# Substitutions in a nanobody against YoeB

The target is the putative mRNA interferase YoeB from Bacteroidota: MIFEIDYTFEALEDIEKLKNTGNKVVLKKLFSLIQELKHHPETGTGKPERLKHYQQNTWSRRIDKKNRLVYLIDGTKIVVTILGAYGHYGDK

The starting binder is a 116-residue nanobody (VHH): QLQLVESGGGLVQAGGSMRLSCAASGTVVVPLMGWHRQAPGKQRELVAKISGGRIKYDDSVKGRFTISRDNTKNTVYLQMNSLKVEDTAVYYCAAISVGRGFDLYWGQGTQVTVSS

Modelled complex:
Amino acid sequence: MIFEIDYTFEALEDIEKLKNTGNKVVLKKLFSLIQELKHHPETGTGKPERLKHYQQNTWSRRIDKKNRLVYLIDGTKIVVTILGAYGHYGDK
Amino acid sequence: QLQLVESGGGLVQAGGSMRLSCAASGTVVVPLMGWHRQAPGKQRELVAKISGGRIKYDDSVKGRFTISRDNTKNTVYLQMNSLKVEDTAVYYCAAISVGRGFDLYWGQGTQVTVSS
């Protein structure tokens, strides 16, 4: 089963911020995590964690010490929606 | 890796309509497409963008412009109705591709001139 990856506007802005830092290691980790989400969105690297504060099936993974990848899993439509990728999404 | 081919544009009278299109060529996933414009002496500004089912318009065009996308052709459209002289600008297609990286691409721009 291969999930389609969808992006919110905020997620795209966050990824641009990460790219603009010039830290290629962080950007590589981000895209590695996104590749895992296509195949196994609930398991893998970056300490996958369900965020219980949200009613929808929302998860996070660690990109590095400062940054989290936050995403929504829709198992019915087989879509993962990236919600944020810069800082700690919940602190906004 | 990604080429943007814009079409449409030209001269139109105020109150008229015009449709722009922009086709993205290549094999990469293109999650975001949209339109920006740059009027003489001004900075380039967002007009409209689309990602998945999400659409955002600049307030100055809301209700007059409609963005749409044909995902099978990776083509974005901008229907511009009730055109005003203030809409005169070079309109640029923009796209974000996803492959091994995350890249923003711009088209060459197409002139839209609205005469009174």

The site on the target combines a strand edge at Asp6 and Tyr7, the loop residue Thr8, and a helical surface. That surface carries hydrophobic side chains (Phe9, Leu12, Ile15, Leu27, Leu30, Phe31, Ile34) alongside charged ones such as Glu16 and Lys19. The nanobody's CDR1 lies against Tyr7, Phe9 and Leu12, CDR2 covers Asp6 through Phe9, and CDR3 reaches Tyr7, Ile15, Lys19 and Phe31.

All structures and binding outcomes here are computed predictions, so experiments might show something different. Numbering is sequential along each chain, with no antibody scheme. Each design is built on the best one so far, called the baseline, and compared with it.

## Design 1: Leu32 to Met, Arg54 to Lys, Asp103 to Pro

In the binder, CDR1 Leu32 rests on target Phe9 and Leu12, CDR2 Arg54 forms a salt bridge with target Asp6 and lies against Thr8 and Phe9, and CDR3 Asp103 grazes target Lys19. Predicted binding strength for this variant is far lower than for the baseline. The model cannot place it reliably, and the loss cannot be assigned to any one substitution.

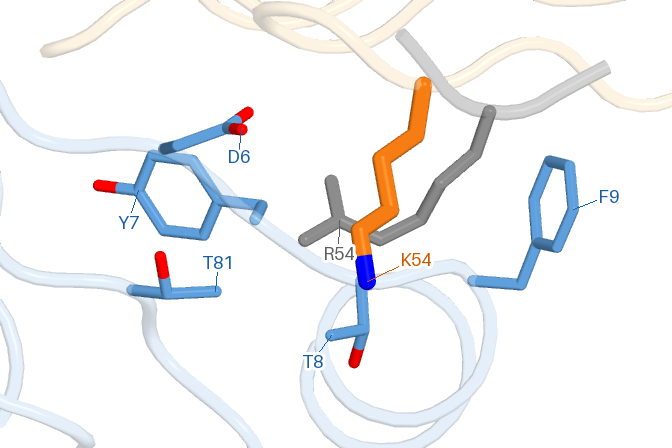
Arg54 to Lys near target Asp6, Thr8 and Phe9, with the old side chain gray, the new one orange and target residues blue. The close-ups each come from a single predicted structure, whose polar contacts are dashed; only those that persist from model to model count as bonds in the text.

## Design 2: Arg54 to Leu

Only the binder's Arg54, the partner of target Asp6, changes here. With leucine, the modelled complex seems much more loosely bound, and no dependable pose emerges. Leucine offers a hydrophobic surface but no charge, which suggests that packing alone is not enough at this position.

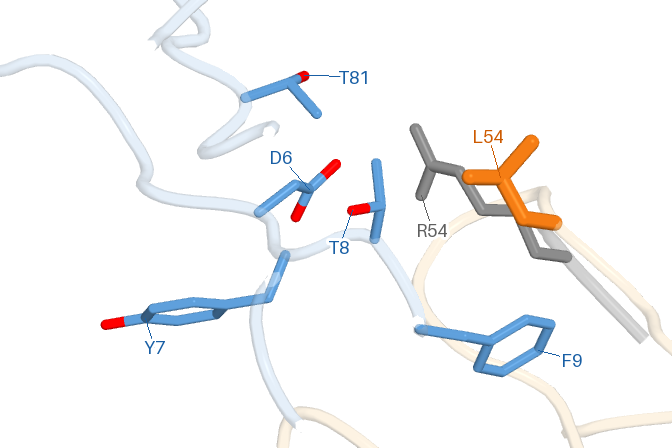
Arg54 to Leu beside target Asp6, Thr8 and Phe9.

## Design 3: Arg54 to Gln

The same arginine, spanning target Asp6, Thr8 and Phe9, becomes a neutral polar residue. The calculations indicate that this disfavors complex formation. Glutamine keeps the Thr8 and Phe9 contacts and hydrogen bonds to the Phe9 backbone, while binder Phe102 picks up target Tyr7. The salt bridge is gone, however, and the new contacts apparently do not make up for it.

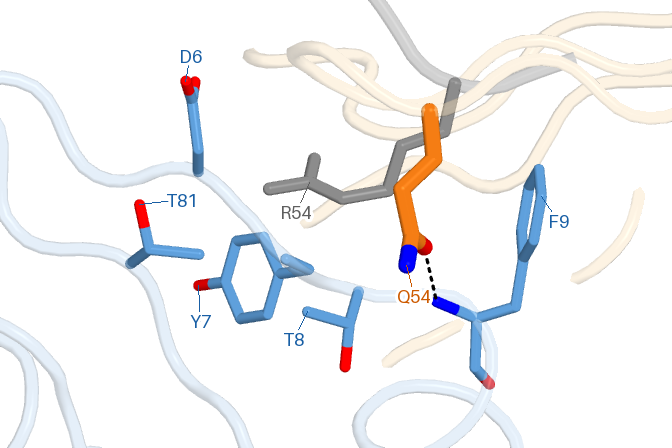
Arg54 to Gln with target Asp6, Tyr7, Thr8 and Phe9.

## Design 4: Lys49 to Met, Ser51 to Leu, Asp103 to Gln

CDR2 Lys49 and Ser51 both touch target Phe9, and Ser51 also hydrogen bonds to the backbone of target Tyr7. Binder Asp103 just reaches target Lys19. According to the structural model, the combination greatly decreases binding, leaving no trustworthy pose. Leucine might crowd the strand edge, but its effect is not isolated.

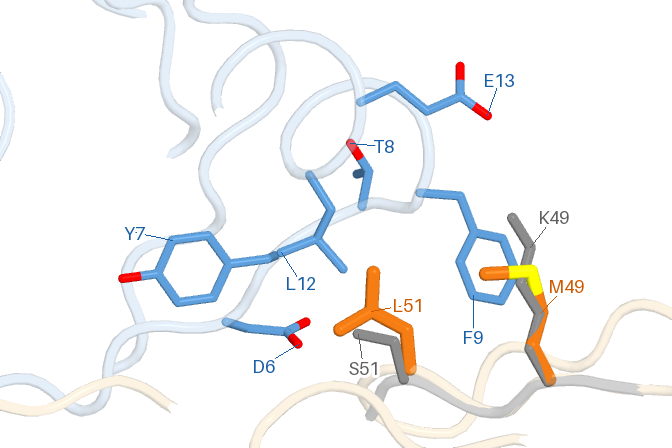
Ser51 to Leu and Lys49 to Met, laid onto the earlier design's pose, near target Tyr7, Phe9 and Glu13.

## Design 5: Lys56 to Phe

Lys56 in CDR2 lies against target Phe9. Computed binding strength for the phenylalanine variant is lower than for the baseline. The new ring still touches Phe9, and binder Phe102 gains a contact with target Tyr7, so the contacts do not explain the drop.

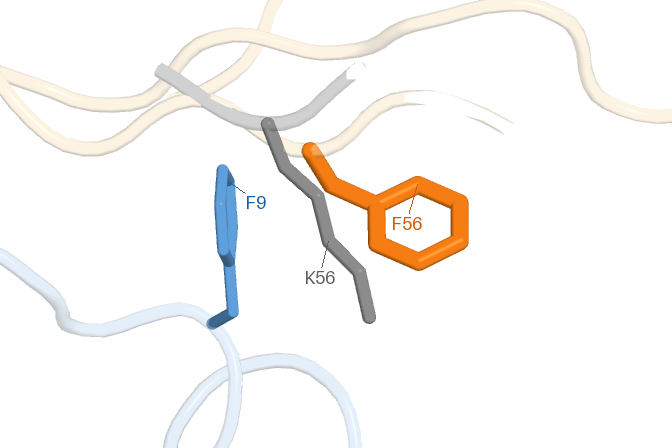
Lys56 to Phe next to target Phe9.

## Design 6: Gly52 to His

Gly52 in CDR2 makes only glancing contact with target Asp6. With histidine, the predicted complex seems far more loosely bound, and its geometry is uncertain. There may be no room for a ring so near the strand, or the loop may need backbone angles that glycine adopts most easily.

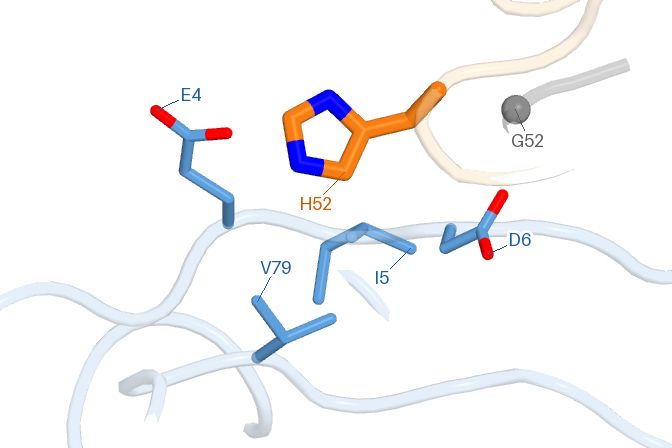
Gly52 to His near target Glu4, Ile5, Asp6 and Val79.

## Design 7: Phe102 to Leu

Phe102 in CDR3 sits on target Ile15, and its backbone hydrogen bonds to target Lys19. The calculations indicate that leucine strongly disfavors complex formation. There is no reliable pose to inspect, but a smaller, branched side chain probably covers this helical surface less well than a flat ring.

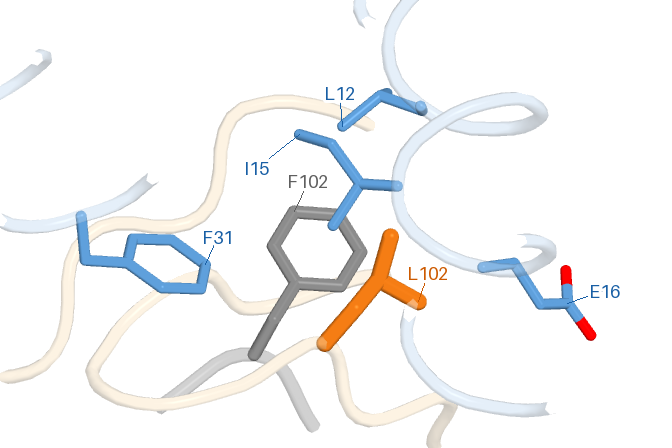
Phe102 to Leu among target Leu12, Ile15, Glu16 and Phe31.

## Design 8: Asp103 to Ile

Binder Asp103 only brushes target Lys19. According to the structural model, isoleucine sharply decreases binding, and the nanobody has no convincing placement. So light a contact hardly explains that. The aspartate may support the shape of CDR3 or attract Lys19 from a distance.

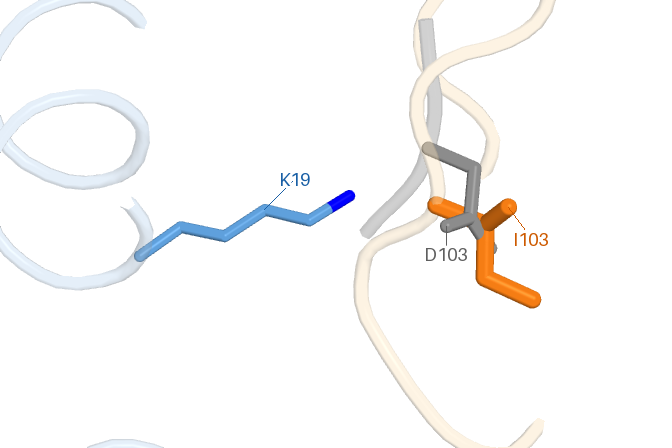
Asp103 to Ile beside target Lys19.

## Design 9: Ile50 to Glu

Ile50 in CDR2 has marginal contact with target Phe9. Predicted binding strength for the glutamate variant is lower than for the baseline, and the pose is uncertain. One possibility is that isoleucine braces CDR2 through hydrophobic packing within the nanobody, a job poorly suited to a charged residue.

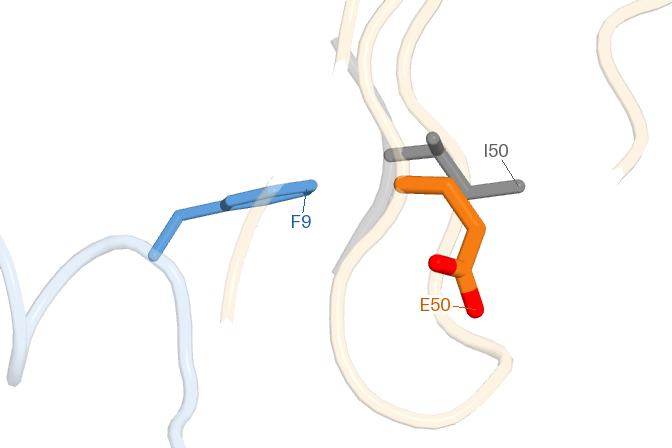
Ile50 to Glu near target Phe9.

## Design 10: Arg54 to Asn

A short amide replaces the binder arginine that pairs with target Asp6 and covers Thr8 and Phe9. With asparagine, the modelled complex seems much more loosely bound, with no well-defined pose. Asparagine lacks both charge and reach, which may be why it fares worse than the longer glutamine.

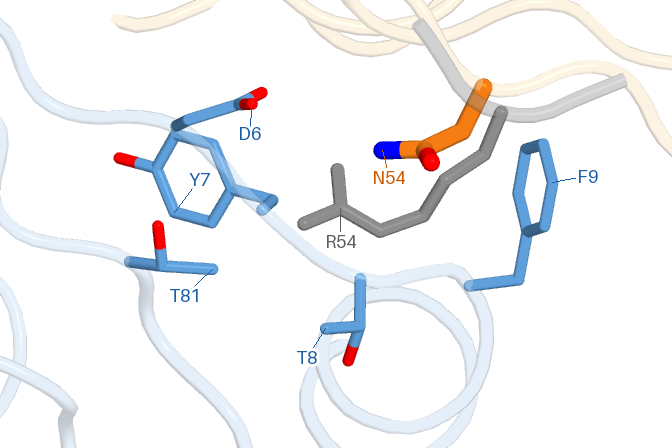
Arg54 to Asn with target Asp6, Thr8 and Phe9.

## Design 11: Arg100 to Pro

Arg100 in CDR3 skims target Phe31. The calculations indicate that proline favors complex formation. Its ring settles against Phe31, and binder Phe102 gains contacts with target Leu30 and Ile34. A compact nonpolar ring suits an aromatic neighbor, and proline's restricted backbone may also hold CDR3 in a shape that seats Phe102 better. This design becomes the baseline.

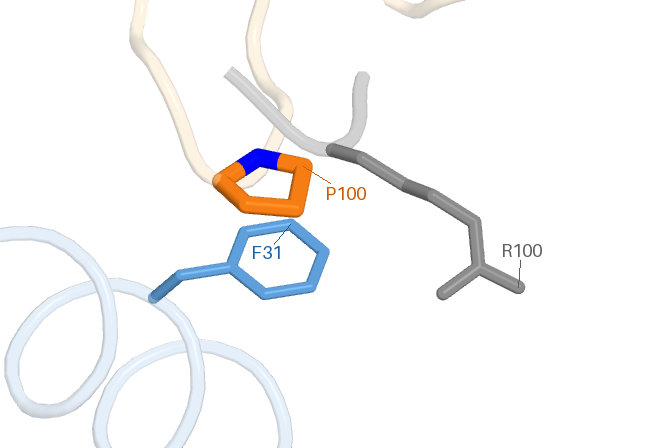
Arg100 to Pro beside target Phe31.

## Design 12: Arg54 to Lys

In the new baseline, binder Arg54 keeps its contacts with target Asp6, Thr8 and Phe9 and also hydrogen bonds to the Tyr7 backbone. According to the structural model, lysine greatly decreases binding, and no reliable pose is found. Positive charge alone thus appears insufficient. Arginine's flat guanidinium group can donate hydrogen bonds across a wider span, probably letting it engage the acid and the backbone together.

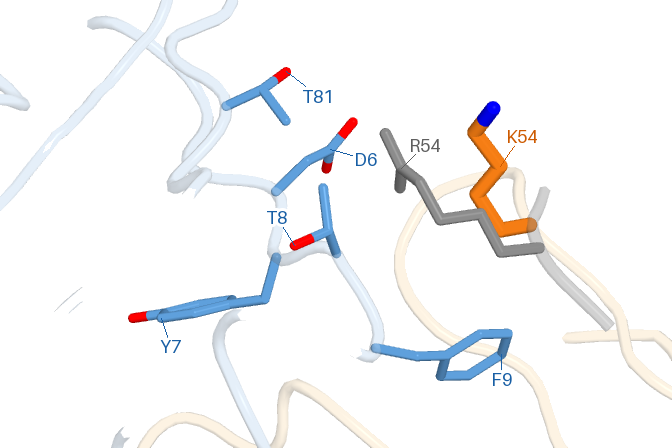
Arg54 to Lys with target Asp6, Tyr7, Thr8 and Phe9.

## Design 13: Pro31 to Ala

Pro31 in CDR1 leans on target Tyr7. Predicted binding strength for the alanine variant is higher than for the baseline. Alanine touches the same tyrosine, so the contacts offer no explanation, though a less constrained backbone might let the loop fit more comfortably. Ala31 is carried forward with Pro100.

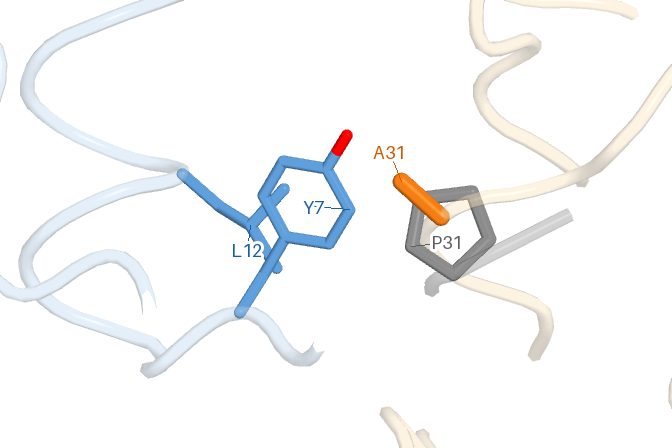
Pro31 to Ala near target Tyr7 and Leu12.

## Design 14: Gly52 to Ala, Ile96 to Phe, Phe102 to Tyr

Binder Gly52 grazes target Asp6, and CDR3 Ile96 grazes target Glu16. Binder Phe102 now lies among target Ile15, Leu30, Phe31 and Ile34, with its backbone bonded to Lys19. With these substitutions, the modelled complex seems far more loosely bound.

Ala52 meets target Asp6, and Phe96 meets target Leu12 and Ile15. Tyr102 adds packing against target Lys19 and Leu27 and hydrogen bonds to the backbones of Leu27 and Phe31, but gives up packing against Phe31 and Ile34. Binder Ser51 also loses target Phe9, and binder Val98 loses target Phe31. The added bulk may disturb a fit worth more than the new contacts, although no single substitution can be blamed.

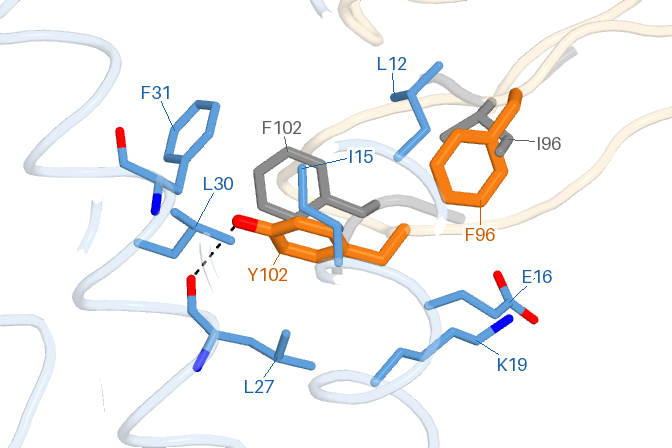
Phe102 to Tyr and Ile96 to Phe among target Leu12, Ile15, Lys19, Leu27, Leu30 and Phe31.

## Design 15: Leu104 to Asp

Leu104 in CDR3 lightly touches target Lys19. The calculations indicate that aspartate is roughly neutral toward complex formation. It forms a salt bridge with Lys19 but also sits close to the negative charge of target Glu16, so attraction and repulsion plausibly cancel. The baseline is unchanged.

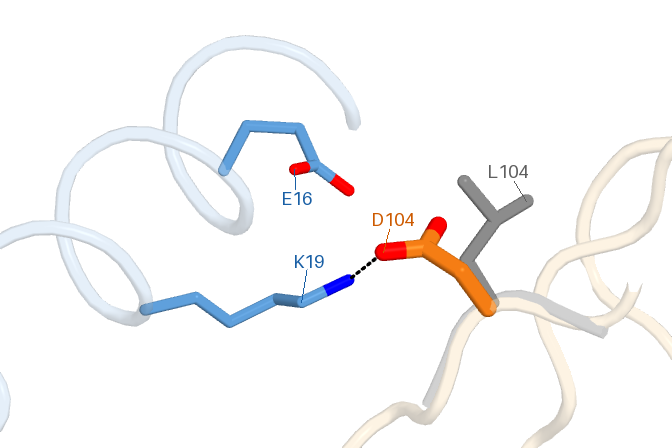
Leu104 to Asp near target Glu16 and Lys19.

## Design 16: Ser51 to Ala, Ile96 to Leu, Leu104 to Asp

Binder Ser51 touches target Phe9 and hydrogen bonds to the Tyr7 backbone, while binder Ile96 and Leu104 just reach target Glu16 and Lys19, respectively. According to the structural model, this set increases binding.

Ala51 keeps the Phe9 contact without the hydrogen bond, Leu96 brushes target Leu12 and Lys19, and Asp104 again pairs with Lys19 near Glu16. Binder Phe102 gains packing against target Lys19 and Leu27, so a snugger CDR3 may be the reason. Asp104 alone is about neutral, which points to the other substitutions or to the combination. All three join the baseline.

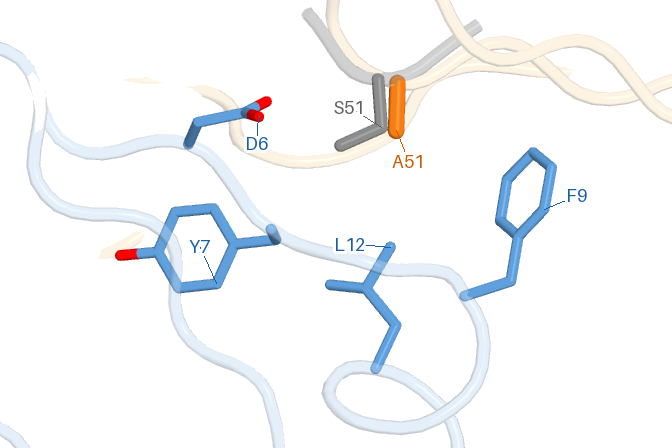
Ser51 to Ala with target Asp6, Tyr7, Phe9 and Leu12.

## Design 17: Arg54 to Lys, Gly99 to Lys, Phe102 to Tyr

Binder Arg54 engages target Asp6 through Phe9, CDR3 Gly99 skims target Phe31, and binder Phe102 nestles among target Ile15, Lys19, Leu27, Leu30, Phe31 and Ile34. Predicted binding strength for this variant is far lower than for the baseline.

The nanobody shifts on the target. Lys54 keeps target Phe9 but pairs with Glu10 in place of Asp6, and binder Lys49 forms salt bridges with target Glu13 and Glu16. Tyr102 retains only target Leu27, and Lys99 hardly meets target Phe31. Binder Ala31 and Val98 lose target Tyr7 and Phe31, respectively, while binder Asp104 moves away from Glu16. The new charge pairs apparently cannot replace the lost packing. Arg54 to Lys is damaging alone in design 12, so it probably contributes.

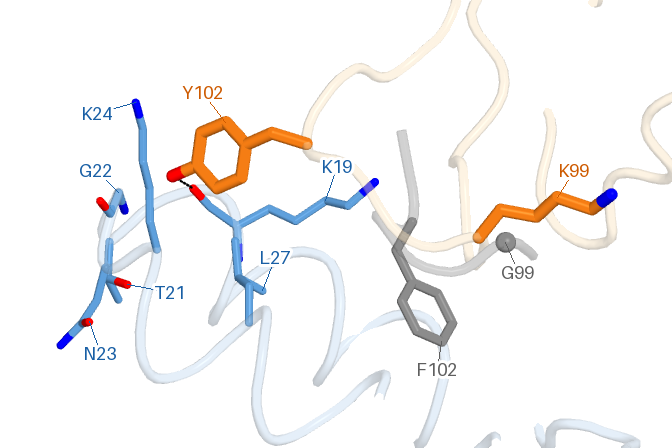
Phe102 to Tyr and Gly99 to Lys, with the old binder laid onto the new pose, near target Lys19, Asn23, Lys24 and Leu27.

## Design 18: Lys56 to Ile

Binder Lys56 still rests against target Phe9. With isoleucine, the modelled complex seems about as tightly bound. The Phe9 contact persists, suggesting that lysine contributes mainly through its aliphatic stem, which isoleucine may mimic better than the phenylalanine of design 5. The baseline keeps Lys56.

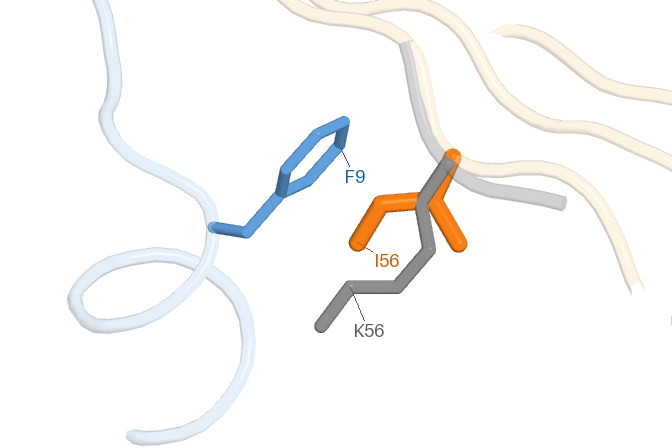
Lys56 to Ile next to target Phe9.

## The resulting nanobody

The best overall is design 16, which carries Pro31 to Ala, Ser51 to Ala, Ile96 to Leu, Arg100 to Pro and Leu104 to Asp. It is predicted to bind far better than the starting nanobody, and its interface is modelled with confidence.

Its sequence is: QLQLVESGGGLVQAGGSMRLSCAASGTVVVALMGWHRQAPGKQRELVAKIAGGRIKYDDSVKGRFTISRDNTKNTVYLQMNSLKVEDTAVYYCAALSVGPGFDDYWGQGTQVTVSS

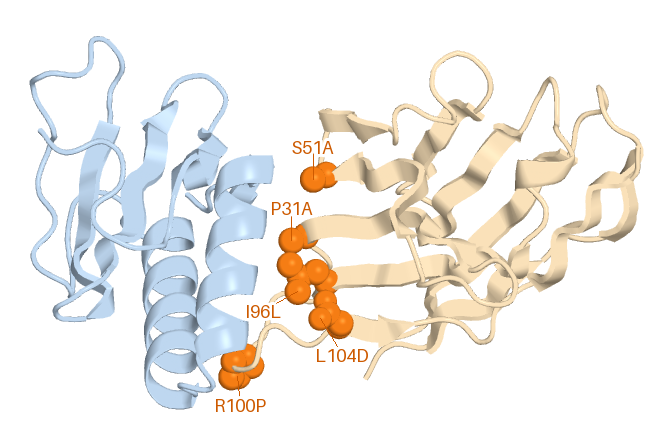
The whole final complex, with the target pale blue, the binder pale orange and the side chains that differ from the start as orange spheres.

## What this target wants from a binder

The predictions favor two anchors. One is arginine at binder position 54, which pairs with target Asp6, bonds to the Tyr7 backbone and covers Thr8 and Phe9. Lysine, leucine, asparagine and glutamine all fall short there. The other is phenylalanine at binder position 102, in the hydrophobic patch formed by target Ile15, Leu27, Leu30, Phe31 and Ile34. Leucine is strongly disfavored in its place, and tyrosine appears only in combinations that fare poorly.

Around these anchors, the model favors compact nonpolar residues: binder Ala31 and Val98 on target Tyr7, binder Val98 and Pro100 on target Phe31, and binder Leu32 on target Leu12. Target Phe9 is flanked by binder Lys49, Ala51 and Lys56, and position 56 accepts isoleucine better than phenylalanine. An aspartate at binder position 104 is tolerated, but offers little predicted gain by itself.

The predictions argue against histidine at binder position 52, glutamate at 50 and isoleucine at 103, even though the original residues hardly touch the target. They also disfavor combinations that gain hydrogen bonds or salt bridges while giving up packing against target Phe31 and Ile34.